Single and double changes in a nanobody designed against S-adenosylmethionine decarboxylase

The target was S-adenosylmethionine decarboxylase from a Paracoccaceae bacterium.

Target sequence: MHSHILLKATLDASNPLLTNTVFGSSFLIEWIRMNGMNIIGKPVMHKFETQKDCVNKPGGISGIALLCESHVSIHTYPEIQTIYADMFSCKILDKEKNLSFIKRYEPKSMDFDLIFRN

Starting nanobody, numbered sequentially along the chain: QVQLQESGGGLVQAGGSLRLSCAVSGISASKLYTYWYRQAPGKQRELVAIIMRKGGTSYADSAKGRFTISRDNTKNTVYLQMDNLKPEDTAVYYCNARYGSSQYWGQGTQVTVSS

Predicted starting complex, target first:
């Protein structure tokens, strides 16, 4: 059985998670660690500069981290103050623990779904 | 009206410690996302540490395990405790704060680590 967390959240415009790759990398690492998992290597992070990279994502970041048979990712959109993140895991994830973790990043609103896949 | 004043820099021997202060005026520091950056001569400014409004922290790899960012709300001040300093930590350290769409910078404080 696999778990999949689907997250959409809005943040304060100055929240570092929207634009800062160091903070984004730490977010992915700590999210993995709090679920008792271990990352393979380090997150791959990219900062999107204005208009050169992607039309809808100026100033945002993207990141992905690999685990054994699992991953975690984030994509941010500063102009609409929104993040999308997911975690696909070979473990059964705890909804309340993961909600509490996300809340430490000070979302204004969130849509959080935990799906069990078989 | 929001102003940031760094202090606490100086000359220190390798292996030593320093605590930098970023005194905040014009707003409560608890309303800010606050950053420490540093810039060595001839290099680009780099992020060192972040503290969120509710106290969550994050660190660059070069700082992790040696530096600690913290905030004292009664003194309206953000700190960077730097332990086990190395010559490569020599730089001007800058406090940066963000509130809504606004961004504020301090003047910087010099840290010099001798071998």
């Amino acid at each position: 059985m696999h778990s999949h967390i689907l997250l959409k959240a809005t943040l304060d415009a100055s929240n570092p998670l929207l634009t800062n790759t160091v903070f984004g990398s730490s977010f992915l690492i700590e999210w993995i660690r709090m679920n008792g998992m271990n990352i393979i290597g380090k997150p791959v992070m990219h900062k999107f500069e204005t208009q050169k990279d992607c039309v809808n994502k100026p100033g945002g970041i993207s990141g992905i981290a690999l685990l054994c048979e699992s991953h975690v990712s984030i994509h941010t959109y500063p102009e609409i103050q929104t993040i999308y993140a997911d975690m696909f895991s070979c473990k059964i994830l705890d909804k309340e623990k993961n909600l509490s973790f996300i809340k430490r990043y000070e979302p204004k609103s969130m849509d959080f779904d935990l799906i069990f896949r078989n | 009206q929001v102003q940031l004043q760094e202090s606490g820099g100086g000359l220190v021997q390798a292996g030593g410690s320093l605590r930098l202060s970023c005194a905040v005026s014009g707003i409560s520091a608890s309303k800010l996302y606050t950053y420490w950056y540093r810039q060595a001569p001839g290099k680009q400014r780099e992020l060192v540490a972040i503290i969120m409004r509710k106290g969550g922290t994050s660190y660059a790899d070069s700082a992790k395990g040696r530096f600690t960012i913290s905030r004292d709300n009664t003194k309206n001040t953000v700190y960077l405790q730097m332990d086990n300093l190395k010559p490569e930590d020599t730089a001007v350290y800058y406090c940066n704060a963000r509130y809504g769409s606004s961004q504020y910078w301090g003047q910087g404080t010099q840290v010099t680590v001798s071998s």

All structures and binding outcomes described here were computed, not measured.

The first mutant, R53Q in CDR2, ranked lower than its parent, the starting nanobody. R53 had formed salt bridges with the target's D12 and E106, as well as a backbone hydrogen bond to E106. The mutant could not be placed reliably on the target, but a neutral glutamine was probably a poorer partner for these acidic residues.

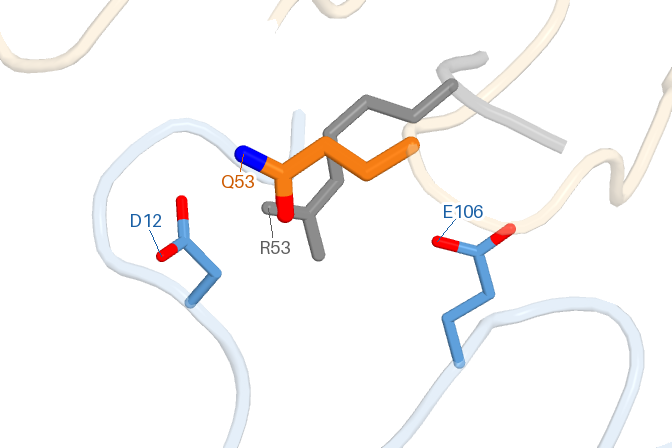
R53Q beside target D12 and E106, with the old side chain in gray, the new one in orange and target residues in blue. These views use one predicted model apiece and draw its polar contacts as dashes; the text follows the consensus of the predictions, so the two can differ.

Y33E, in CDR1, was predicted to weaken binding greatly. Y33 had rested against target D12, S14, N15 and P16 and hydrogen-bonded to E106. No dependable model of the complex emerged. The change removed a broad ring and put negative charge near two acidic residues, and either could have been costly.

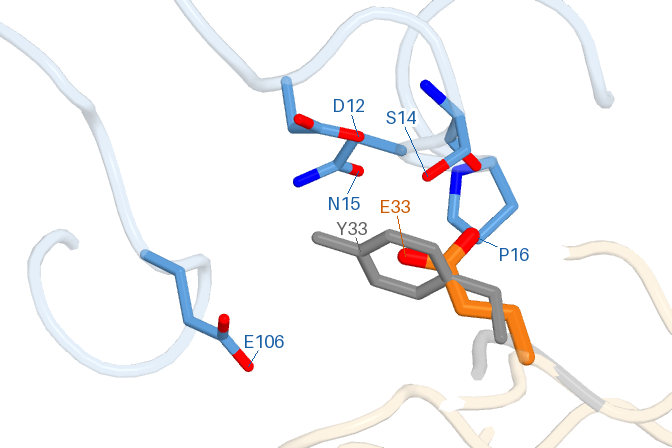
Y33E with target D12, S14, N15, P16 and E106.

With I50K in CDR2, the nanobody ranked far lower. I50 had packed against the target's P16 and F23, both nonpolar. The mutant's binding mode was uncertain, but burying a charged lysine on such a surface was likely to be unfavorable.

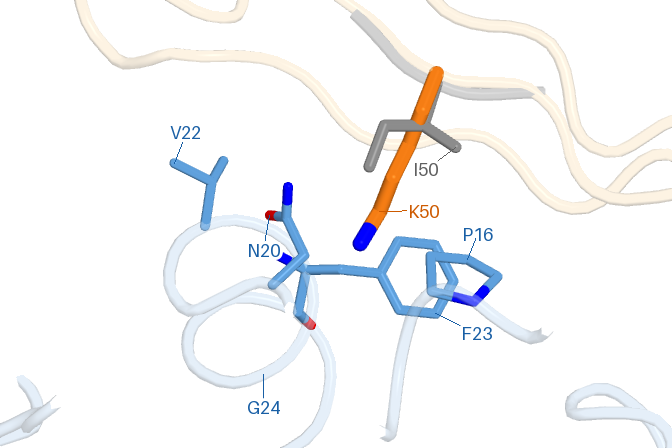
I50K laid onto the parent's pose, with target P16, N20, V22, F23 and G24.

S58R, also in CDR2, ranked far below the parent. The small serine had fitted against target F23 while hydrogen-bonding to S26. Arginine may have been too large for that space, although the mutant gave no trustworthy pose in which to check this.

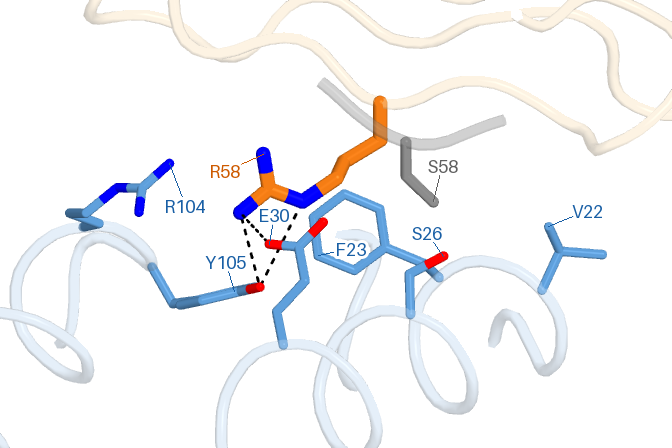
S58R among target V22, F23, S26, E30, R104 and Y105.

Y33L was predicted to weaken binding sharply, and its placement on the target was unresolved. Leucine added no charge, so repulsion alone could not account for both results at this position. More plausibly, the site needed tyrosine's flat ring along target S14, N15 and P16, its hydrogen bond to E106, or both.

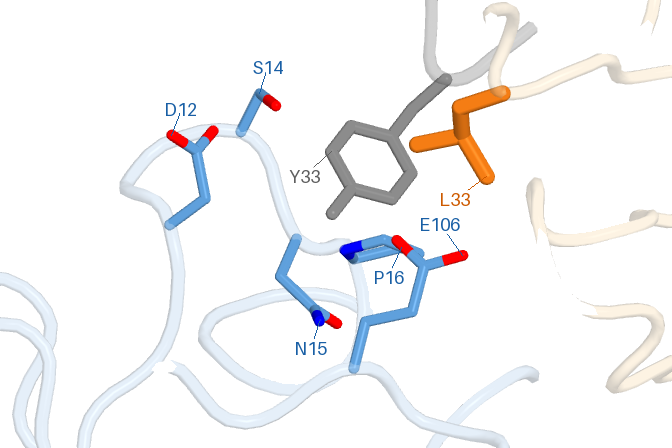
Y33L with target D12, S14, N15, P16 and E106.

S101G, in CDR3, ranked higher. S101 had made no consistent contact with the target, whereas G101 formed a backbone hydrogen bond to target S14. Glycine allows backbone angles that other residues disfavor, which may have helped the loop approach in this design. The mutant became the parent.

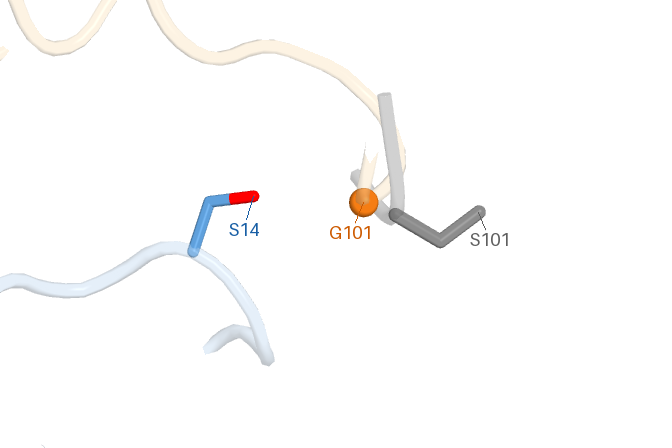
S101G beside target S14.

On this new parent, S58K ranked far lower. Lysine kept the contact with target F23, packed against and hydrogen-bonded to Y105, and formed a salt bridge with E30, while the binder's Y35 gained contact with target P16. However, the hydrogen bond to target S26 disappeared, the new charge lay near the target's positive R104, and the binder's R53 lost its backbone hydrogen bond to E106. These costs apparently outweighed the added contacts.

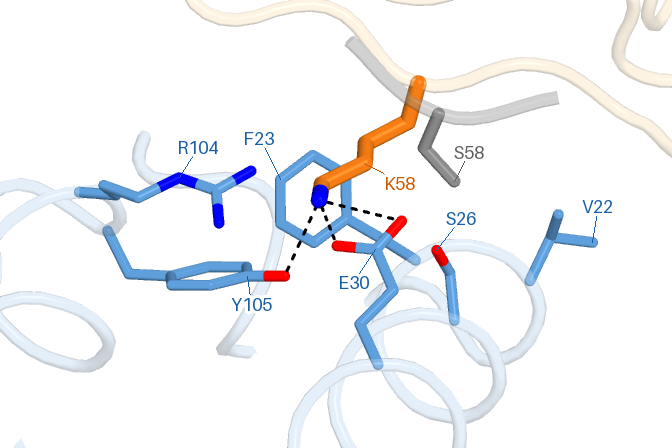
S58K among target V22, F23, S26, E30, R104 and Y105.

Together, the CDR2 changes M52L and S58V were predicted to weaken binding. L52 retained methionine's contacts with target P16, F23 and E106 but no longer reached Y105. V58 touched target F23 and S26 but had no hydroxyl for the hydrogen bond. Either loss could have mattered, and the pair did not separate them.

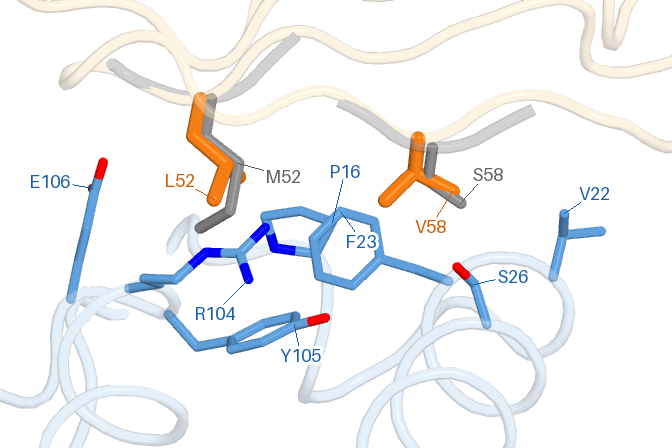
M52L and S58V with target P16, V22, F23, S26, R104, Y105 and E106.

A mutant combining S58K with Y99F in CDR3 ranked lower than the parent. K58 lay against target F23, S26 and Y105, hydrogen-bonding to Y105 instead of S26. F99 made a backbone hydrogen bond to target S14, which Y99 had only grazed, and the binder's framework residue D61 lost its salt bridge with target K42. The drop was smaller than for S58K alone, suggesting that Y99F offset part of the cost.

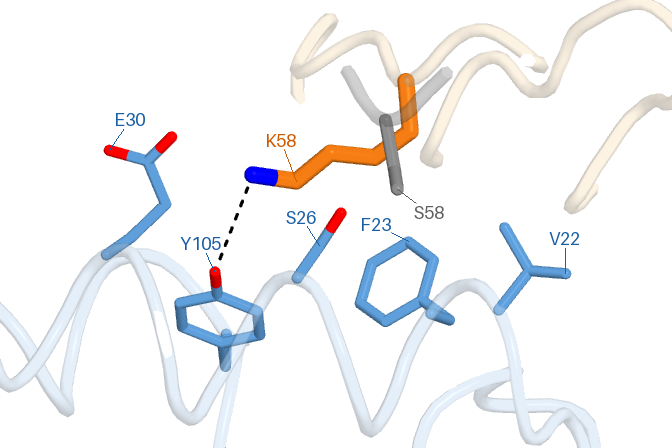
S58K in the double mutant, with target V22, F23, S26, E30 and Y105.

R53I was predicted to weaken binding substantially. Isoleucine preserved the backbone hydrogen bond to target E106, and the binder's Y35 gained contact with target P16, but the salt bridges and the packing against D12 were gone. Taken with R53Q, this suggested that the position needed a long, positively charged side chain.

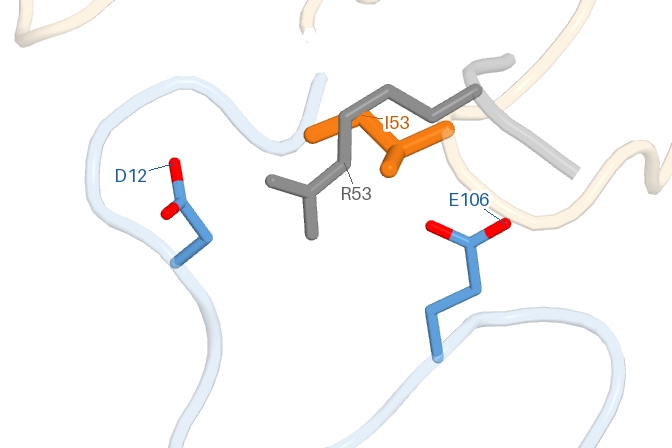
R53I beside target D12 and E106.

G56V, in CDR2, was predicted to strengthen binding. Glycine had made no lasting contact, while valine settled against target F23, R104 and Y105, probably covering nonpolar surface that had gone unused. The binder's R53 lost its packing and salt bridge with target D12, so that part of its role appeared dispensable here. G56V joined S101G in the parent.

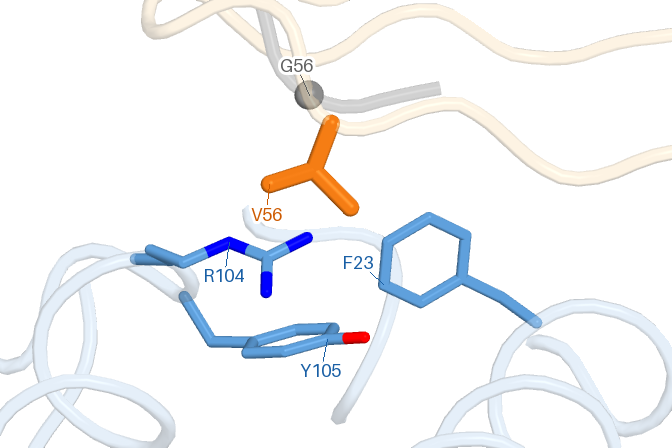
G56V with target F23, R104 and Y105.

The pair M52S and G100R, in CDR2 and CDR3, ranked higher. Of methionine's contacts with target P16, F23, Y105 and E106, serine kept only F23, and R100 merely brushed target S14, as glycine had. Elsewhere in the binder, R53 gained packing against target E106 and S58 against target V22, while I50 left target P16 and both R53 and K54 lost their backbone hydrogen bonds to E106. These mixed shifts did not explain the gain, and neither change could be credited alone. Both were carried into the parent.

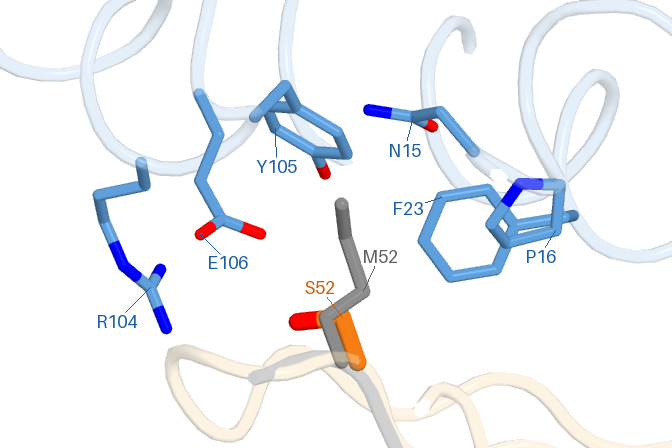
M52S with target N15, P16, F23, R104, Y105 and E106.

R98T, in CDR3, ranked about level with the parent and was not kept. Both residues only skimmed target S14, so the side chain probably contributed little to the interface. The binder's I50 lost contact with target N20 at no evident cost.

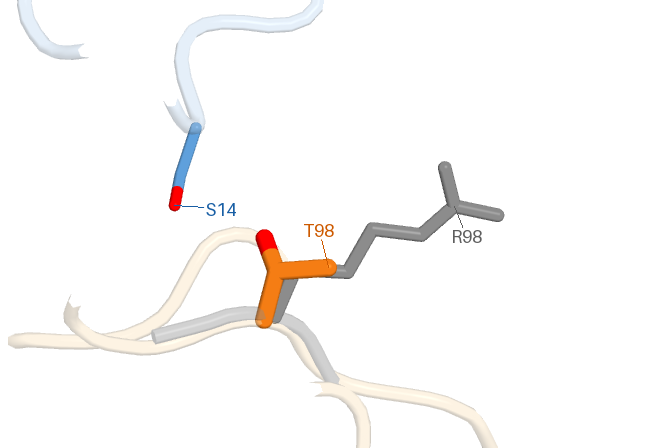
R98T near target S14.

G101R left predicted binding essentially unchanged. Arginine gave up glycine's backbone hydrogen bond to target S14 but touched A13 and hydrogen-bonded to Q81, while the binder's R100 formed a bond from its own backbone to that of S14. The exchange seemed to be an even one, and the parent retained G101.

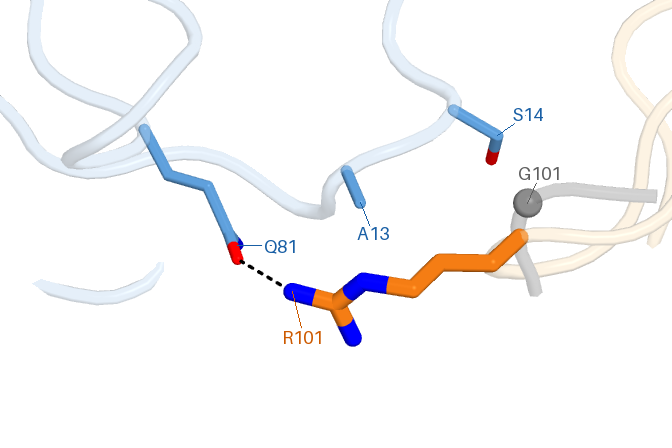
G101R with target A13, S14 and Q81.

The reversion G101S ranked about the same as the parent. Serine lost the hydrogen bond to target S14 and made only glancing contact with A13. Glycine's earlier advantage therefore seemed to depend on the surrounding sequence, which had since changed at binder positions 52, 56 and 100. The parent stayed as it was.

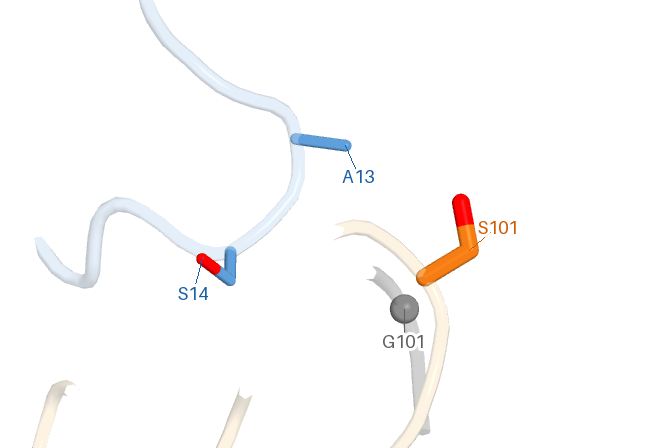
G101S beside target A13 and S14.

S58L combined with R98P ranked far lower, and no reliable complex was obtained. S58 had packed against target V22 and F23 and hydrogen-bonded to S26, whereas R98 had hardly met the target. Leucine may have crowded the serine's site, proline may have distorted the base of CDR3, or both may have contributed.

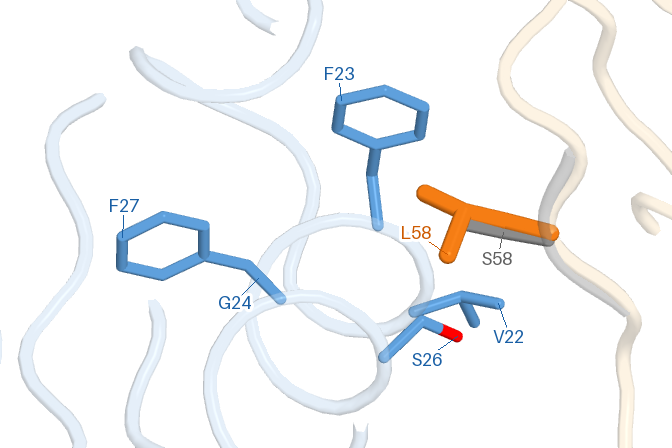
S58L laid onto the parent's pose, with target V22, F23, G24, S26 and F27.

The best design was thus the parent carrying M52S, G56V, G100R and S101G. It ranked far higher than the starting nanobody, and its interface was predicted with confidence.

Final sequence: QVQLQESGGGLVQAGGSLRLSCAVSGISASKLYTYWYRQAPGKQRELVAIISRKGVTSYADSAKGRFTISRDNTKNTVYLQMDNLKPEDTAVYYCNARYRGSQYWGQGTQVTVSS

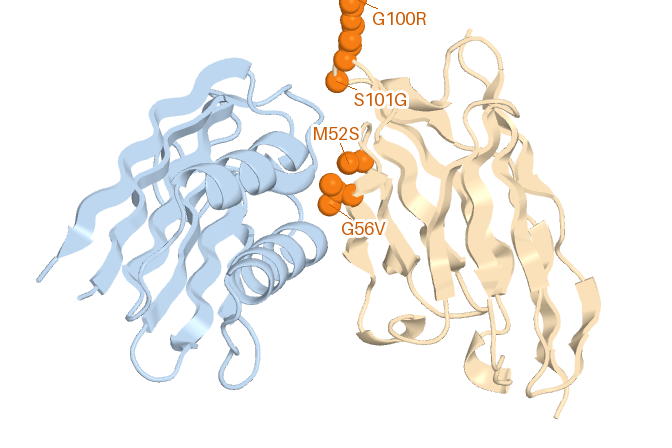
The final complex, with the target in pale blue, the binder in pale orange and the side chains that differ from the start as orange spheres.

Overall, the predictions favored a binder that surrounded target F23 with compact, uncharged CDR2 side chains: nonpolar I50 and V56, and small S52 and S58. Valine at 56 improved the ranking on its own, whereas serine at 52 was tested only alongside G100R. At 58 the preference was for serine, with its hydrogen bond to target S26. Beside this patch, the predictions favored an aromatic, hydrogen-bonding Y33 across target S14 to P16 and a positive R53 paired with target E106. The framework added L47 against target V22 and D61 opposite target K42, while CDR3 touched lightly and tolerated threonine at 98 and serine or arginine at 101.

The changes to avoid, by the same predictions, were removing the tyrosine at 33, placing a charge at 50, neutralizing 53 and enlarging 58. Every mutant with a larger residue at 58 ranked lower, even when that residue made new contacts.